Biochemist: The target is a bacterial MoaD/ThiS family protein: MMARVEVQLPSVFTPIVAGRLAFALEAESLRAAWQALRRERPEVGLHLFDENGELRRHVLCFHNDRNSRWLQGGDAPLRDGDTLLFMQAVSGG

The starting nanobody, numbered sequentially, is: QVQLQESGGGLVQAGGSLRLSCAASGNTLSSYVNGWYRQAPGKEREFVAAIDAGGNTKYADSVKGRFTISRDNAKNTVYLQMNSLKPEDTAVYYCASFDPDYWGQGTQVTVSS

Predicted complex (target, then binder):
């Protein structure tokens, strides 16, 4: 079932997205949302995901209040009103 | 070896405030995503707040507007300012640093009605 969720980007993306750090996205699951981001927003997806569609090292994604890294199976269904918030560590740290 | 040490917990009346500190040794906190989690008796550990390397923050809905996470890079310390405390905030609060994952030992916060 397609859900409408809000993507929230860290402030480093400000010049890339002209200050629009939050926007809506439709997807059925967390992993589908990541693929939709890569497809529909390649200028954003390039910085968040590697060539295999996995989160880049030191990028975290919170589905609501849950770190995606700790989800069983690495995926979850989405519901209308959910948020996907991306956070970044510094590389090499 | 990375170690995280929480402090600042205690007993406070509802409506009161506390500031928790998490001092780190063995790493540089500003290079990582840092967070606060809490665990009440009989409940699973739940997310409270996070701050990333760039200073972006996220809060659990239950604490938005009342709690503030911050970091002092010179002191290698992360804080949680907790205002307008409610009995429901009673828990052991843990600080964390992620990827790799490190956790502190926890500090008790008790909010009396």
């Amino acid at each position: 079932m397609m859900a409408r969720v809000e993507v929230q980007l860290p402030s480093v993306f400000t010049p890339i997205v002209a200050g629009r750090l939050a926007f809506a996205l439709e997807a059925e699951s967390l992993r589908a949302a990541w693929q939709a981001l890569r497809r529909e927003r390649p200028e954003v997806g390039l910085h968040l995901f590697d060539e295999n569609g996995e989160l880049r090292r030191h990028v975290l994604c919170f589905h609501n209040d849950r770190n995606s890294r700790w989800l069983q199976g690495g995926d979850a269904p989405l519901r209308d009103g959910d948020t996907l918030l991306f956070m970044q560590a510094v590389s090499g740290g | 070896q990375v170690q995280l040490q929480e402090s600042g917990g205690g007993l406070v009346q509802a409506g009161g405030s506390l500031r928790l500190s998490c001092a780190a040794s063995g790493n540089t906190l500003s290079s990582y995503v840092n967070g606060w989690y809490r665990q009440a008796p009989g409940k699973e550990r739940e997310f409270v707040a996070a701050i990333d390397a760039g200073g972006n923050t996220k809060y659990a809905d239950s604490v938005k507007g009342r709690f503030t996470i911050s970091r002092d890079n010179a002191k290698n310390t992360v804080y949680l300012q907790m205002n307008s405390l409610k009995p429901e905030d009673t828990a052991v609060y843990y600080c964390a640093s992620f990827d790799p994952d490190y956790w502190g030992q926890g500090t008790q916060v008790t909010v009396s009605s």

Structural biologist: All structures and binding outcomes here are computational predictions, and none has been measured.

Biochemist: What does K58R+Y59F do in CDR2?

Structural biologist: It is expected to reduce affinity sharply. In the starting template, Lys58 lies against target Phe62 and Leu85, hydrogen-bonds to the Asn64 backbone and forms a salt bridge with Asp65, which the binder's Tyr59 only grazes. The variant has no reliable pose. Arginine keeps the charge, but its broader tip may fit poorly.

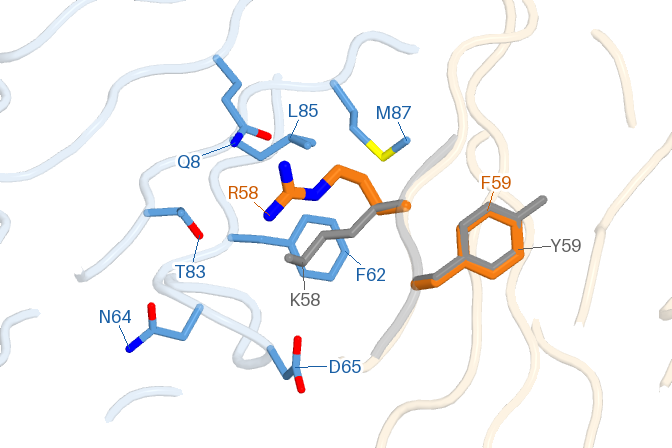
K58R+Y59F near target Phe62, Asn64 and Asp65, with old side chains gray, new ones orange and target residues blue. These views use one predicted model apiece and draw its polar contacts as dashes; the description keeps to bonds found in a majority of the models.

Biochemist: And N56V+F98Y, in CDR2 and CDR3?

Structural biologist: This pair is expected to reduce affinity. Binder Asn56 packs against target Pro10 and hydrogen-bonds to Ser11's backbone and side chain, which valine cannot do. Binder Tyr98 keeps phenylalanine's contact with target Leu60 and adds hydrogen bonds to Arg69 and the Arg57 backbone, apparently without compensating.

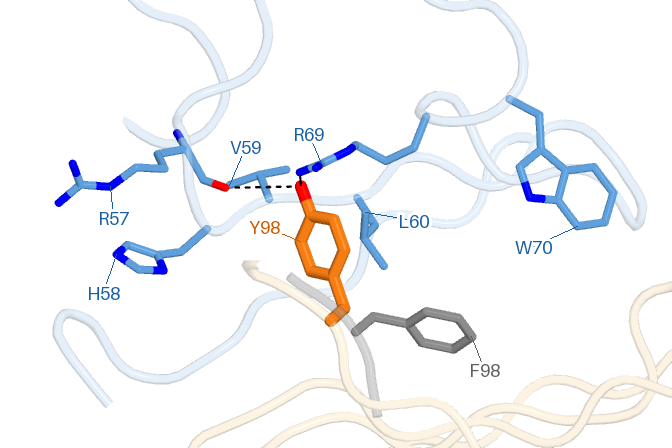
F98Y beside target Arg57, Leu60 and Arg69.

Biochemist: How about N56M+K58I?

Structural biologist: A large reduction in affinity is expected, and no convincing complex emerges. Both CDR2 side chains become nonpolar, probably forfeiting their bonds to target Ser11, Asn64 and Asp65.

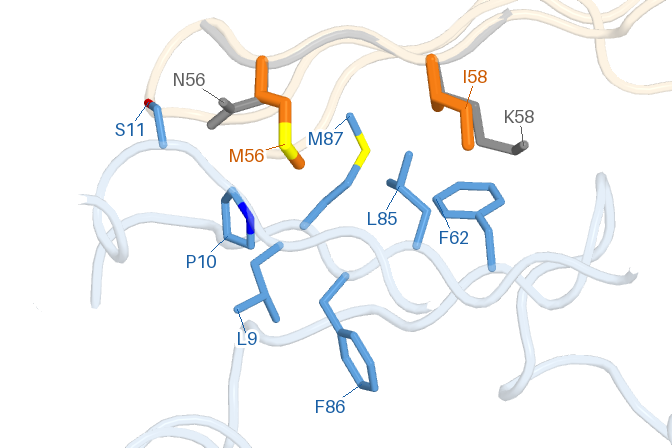
N56M+K58I near target Pro10, Ser11 and Phe62.

Biochemist: What about G54R in CDR2 with D101S in CDR3?

Structural biologist: Expected affinity drops steeply, with no dependable pose. Binder Gly54 has no steady target contact and Asp101 only brushes target Trp70, so contacts don't explain this.

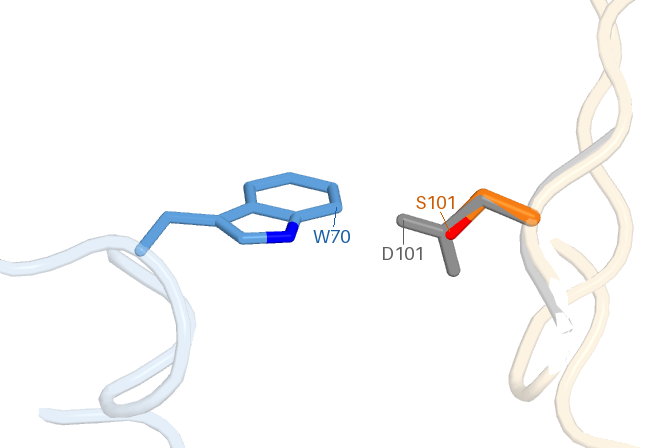
D101S beside target Trp70.

Biochemist: And S31A in CDR1 with G54A?

Structural biologist: That is also expected to reduce affinity greatly, leaving the pose uncertain. Binder Ser31 bonds backbone to backbone with target Val90, as alanine could too. Both replacements of binder Gly54 fare badly, so CDR2 may need glycine's flexibility, though neither comes alone.

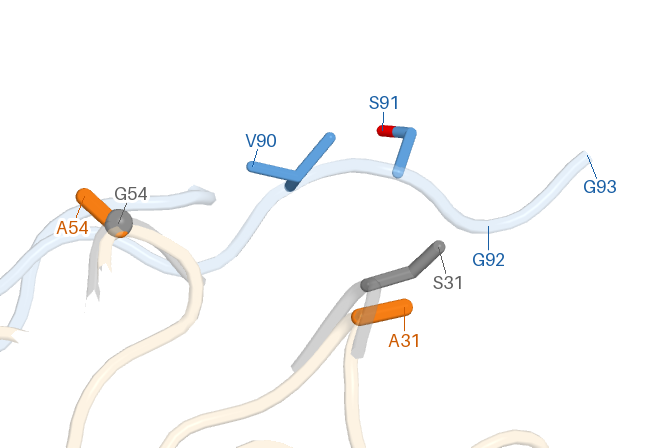
S31A+G54A near target Val90 and Ser91.

Biochemist: What happens with Y59H+D101H?

Structural biologist: It is expected to enhance affinity and becomes the template. Binder His59 grazes target Asp65 as tyrosine does, while binder His101 trades a faint contact with target Trp70 for faint ones with Asn67 and Arg69. Such light touches leave the gain unexplained.

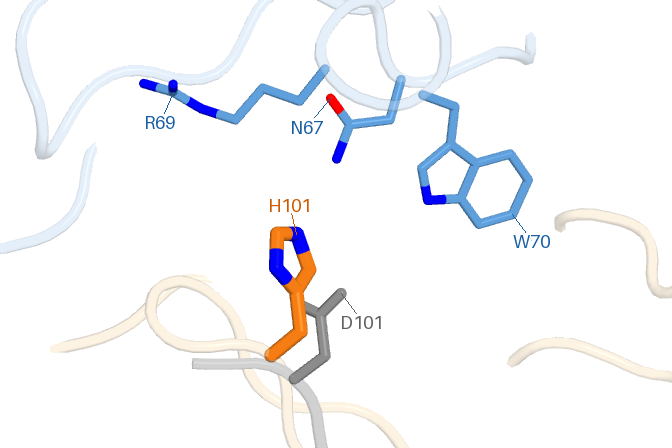
D101H near target Asn67, Arg69 and Trp70.

Biochemist: On that template, what does Y32I+D52L do?

Structural biologist: It is expected to reduce affinity severely, and the binder finds no clear placement. In CDR1, Tyr32 only skims target Ala89. In CDR2, however, Asp52 rests on target Met87 and hydrogen-bonds to the Gln88 backbone, a bond leucine's side chain cannot supply.

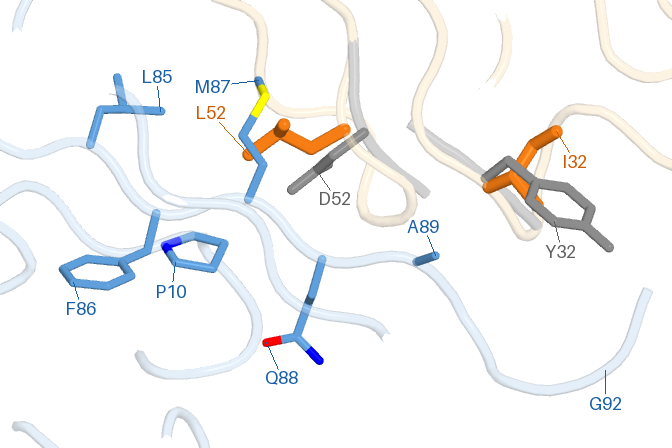
Y32I+D52L near target Met87, Gln88 and Ala89.

Biochemist: And A50V+D52E?

Structural biologist: Again the expected loss of affinity is large, without a trustworthy pose. Binder Ala50 and Asp52 both sit against target Met87, so enlarging them may crowd it.

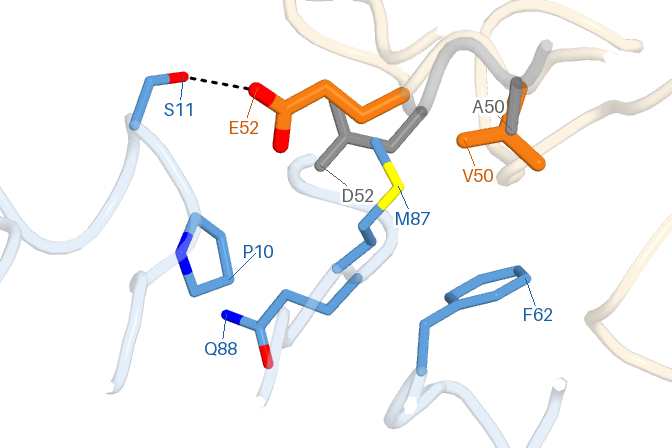
A50V+D52E near target Met87 and Gln88.

Biochemist: What of V33T in CDR1 with I51P in CDR2?

Structural biologist: They are expected to reduce affinity heavily, and no settled complex results. Binder Val33 nestles against target Leu60, Met87 and Gln88, where threonine's hydroxyl may be unwelcome. Binder Ile51 hardly contacts target Met87, but proline could distort the strand entering CDR2.

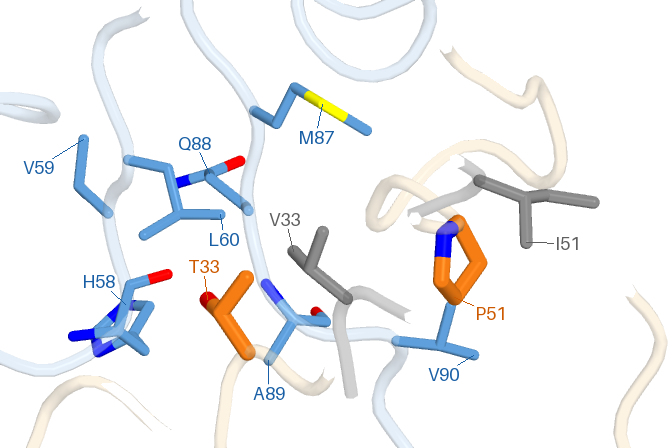
V33T+I51P near target Leu60, Met87 and Gln88.

Biochemist: How does Y32N+K58R fare?

Structural biologist: Expected affinity falls sharply, with the pose unresolved. Binder Tyr32 has little contact to lose, and K58R now fares badly with two different partners. That suggests the site beside target Phe62 and Asp65 needs lysine's shape as well as its charge.

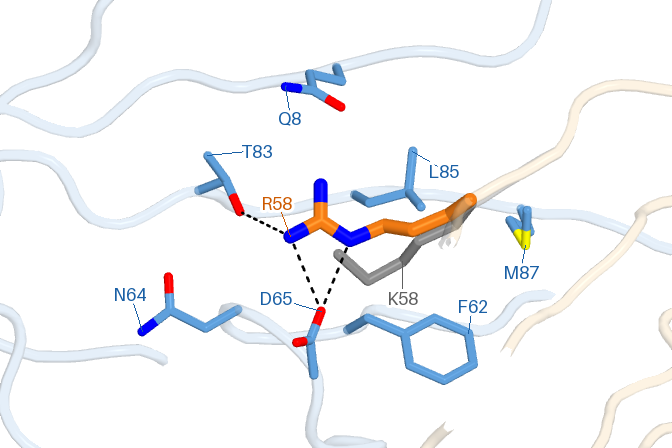
K58R near target Phe62, Asp65 and Leu85.

Biochemist: And D52E with P100Y in CDR3?

Structural biologist: The pair is expected to reduce affinity greatly. Binder Glu52 reaches target Pro10 and Ser11 but drops the bond to Gln88. Meanwhile, binder Asn56 loses its contacts with target Pro10 and the Ser11 backbone, and binder Ala53 loses its backbone bond to target Gln88. The longer acid seems to disrupt its neighbors, despite new packing between binder Tyr100 and target Arg69.

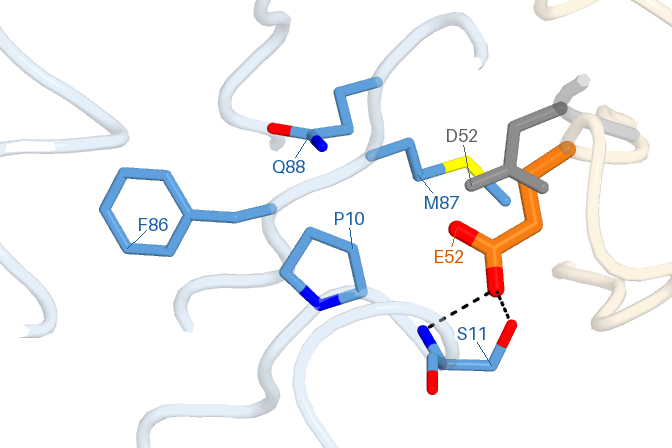
D52E near target Pro10, Ser11 and Gln88.

Biochemist: What does D52W+F98W do?

Structural biologist: A steep reduction in affinity is expected, with no credible pose. Tryptophan cannot mimic binder Asp52's bond to target Gln88, and the bulky rings may clash near target Met87 and Leu60.

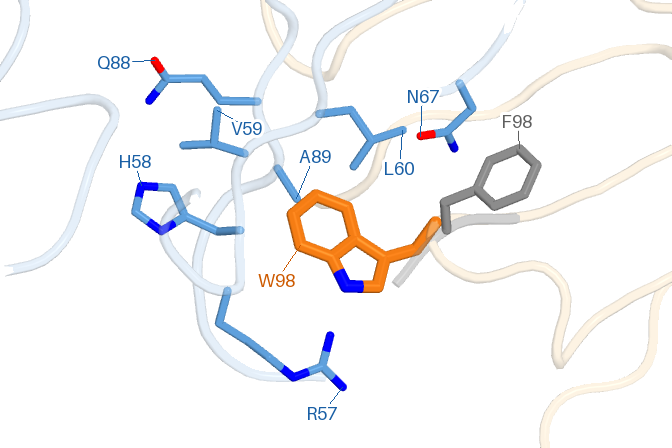
F98W near target His58 and Leu60.

Biochemist: How about S31D+N56D?

Structural biologist: This is expected to enhance affinity, so both mutations join the template. Binder Asp31 keeps the backbone bond to target Val90 and now also packs against it. Binder Asp56 retains the contact with target Pro10 and the bonds to Ser11, adding packing there. Aspartate has asparagine's shape and accepts hydrogen bonds well, though either mutation could account for the gain.

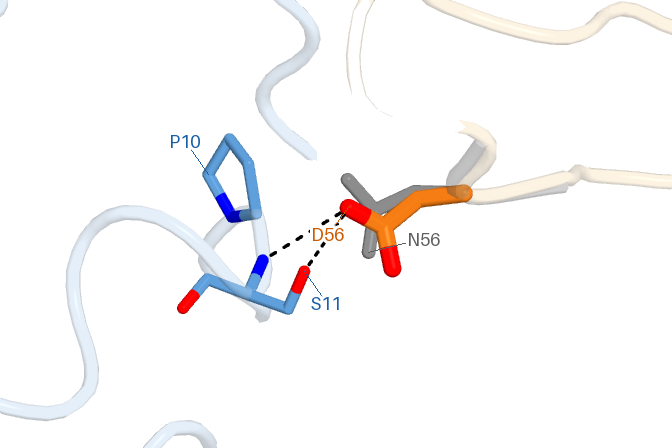
N56D beside target Pro10 and Ser11.

Biochemist: And Y32S+F98N?

Structural biologist: They are expected to enhance affinity, giving a new template. Binder Ser32 still just skims target Ala89, and binder Asn98 gives up phenylalanine's contact with target Leu60. Elsewhere, binder Val33 gains packing on target Ala89, and framework Ala60 on target Asp65. Removing two rings may let the binder settle closer.

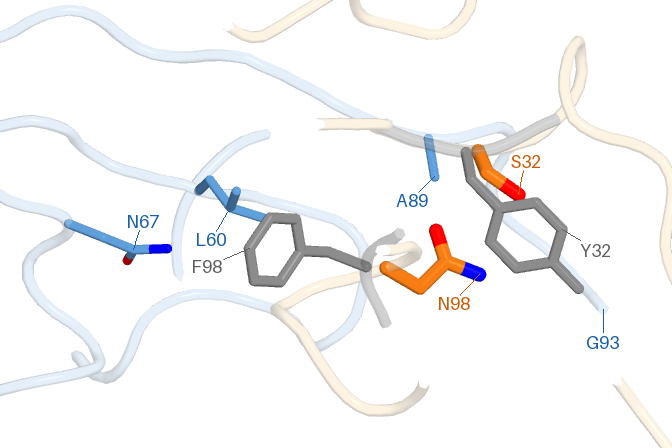
Y32S+F98N near target Leu60 and Ala89.

Biochemist: What does K58I+N98D do to that template?

Structural biologist: It is expected to reduce affinity substantially. Binder Ile58 packs against target Phe62, Leu85 and Met87 but loses the bonds to Asn64 and Asp65, and binder Asp52 lets go of the target's Gln88 backbone. Binder residue 98 has no steady contact either way, so hydrophobic packing probably cannot replace lysine's charged tip.

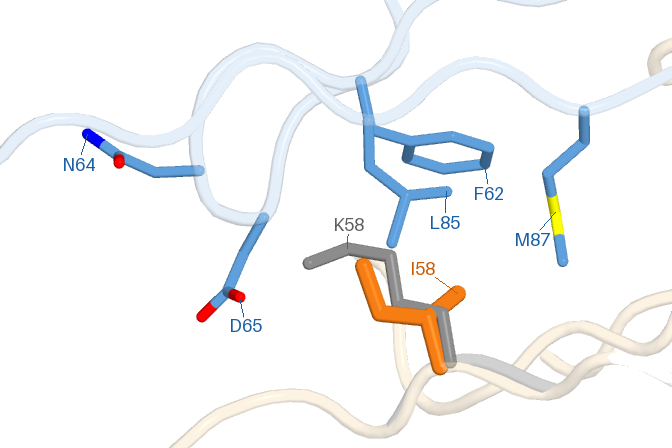
K58I near target Phe62, Asp65 and Met87.

Biochemist: And S32T+D52Y?

Structural biologist: Expected affinity is greatly reduced, and no pose is reliable. Threonine adds only a methyl group near target Ala89. Tyrosine is the likelier cause, since every variant replacing binder Asp52 fares badly, although each carries another mutation.

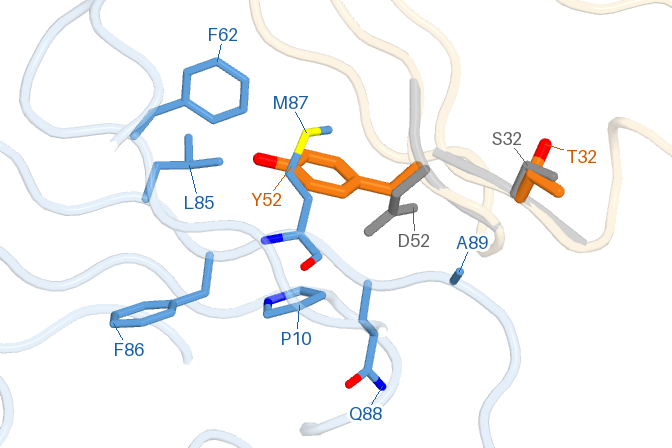
S32T+D52Y near target Met87, Gln88 and Ala89.

Biochemist: Which design is best overall?

Structural biologist: The one carrying S31D+Y32S+N56D+Y59H+F98N+D101H, with a confidently modelled interface and far higher expected affinity than the start: QVQLQESGGGLVQAGGSLRLSCAASGNTLSDSVNGWYRQAPGKEREFVAAIDAGGDTKHADSVKGRFTISRDNAKNTVYLQMNSLKPEDTAVYYCASNDPHYWGQGTQVTVSS

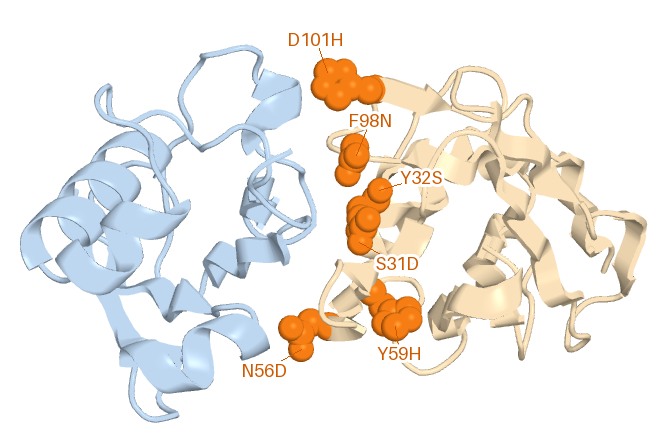
The final complex, with the target pale blue, the binder pale orange and side chains differing from the start as orange spheres.

Biochemist: What does this target want from a binder?

Structural biologist: The predictions favor a precisely fitted CDR2. Binder Asp52 and Ala53 bond to the target's Gln88 backbone, a short polar residue such as Asp56 engages target Ser11, and Lys58 stretches across target Phe62 and Leu85 to Asp65. Small nonpolar side chains at binder positions 33 and 50 cover target Met87, while the backbone at 31 holds target Val90.

Around these, framework Phe47 meets target Phe62, and framework Tyr37, Arg45 and Trp103 pack against target Trp70. In CDR3, Asp99 forms a salt bridge with target Arg69. Framework Asp61 makes a backbone hydrogen bond to target Asp65, though their like charges sit close.

With mutations always paired, individual preferences remain inferences. The predictions favor serine at binder position 32, asparagine at 98 and histidines at 59 and 101. They argue against replacing Asp52, Gly54 or Lys58, even with close relatives, and against nonpolar side chains at 56, larger rings at 98 or proline at 51.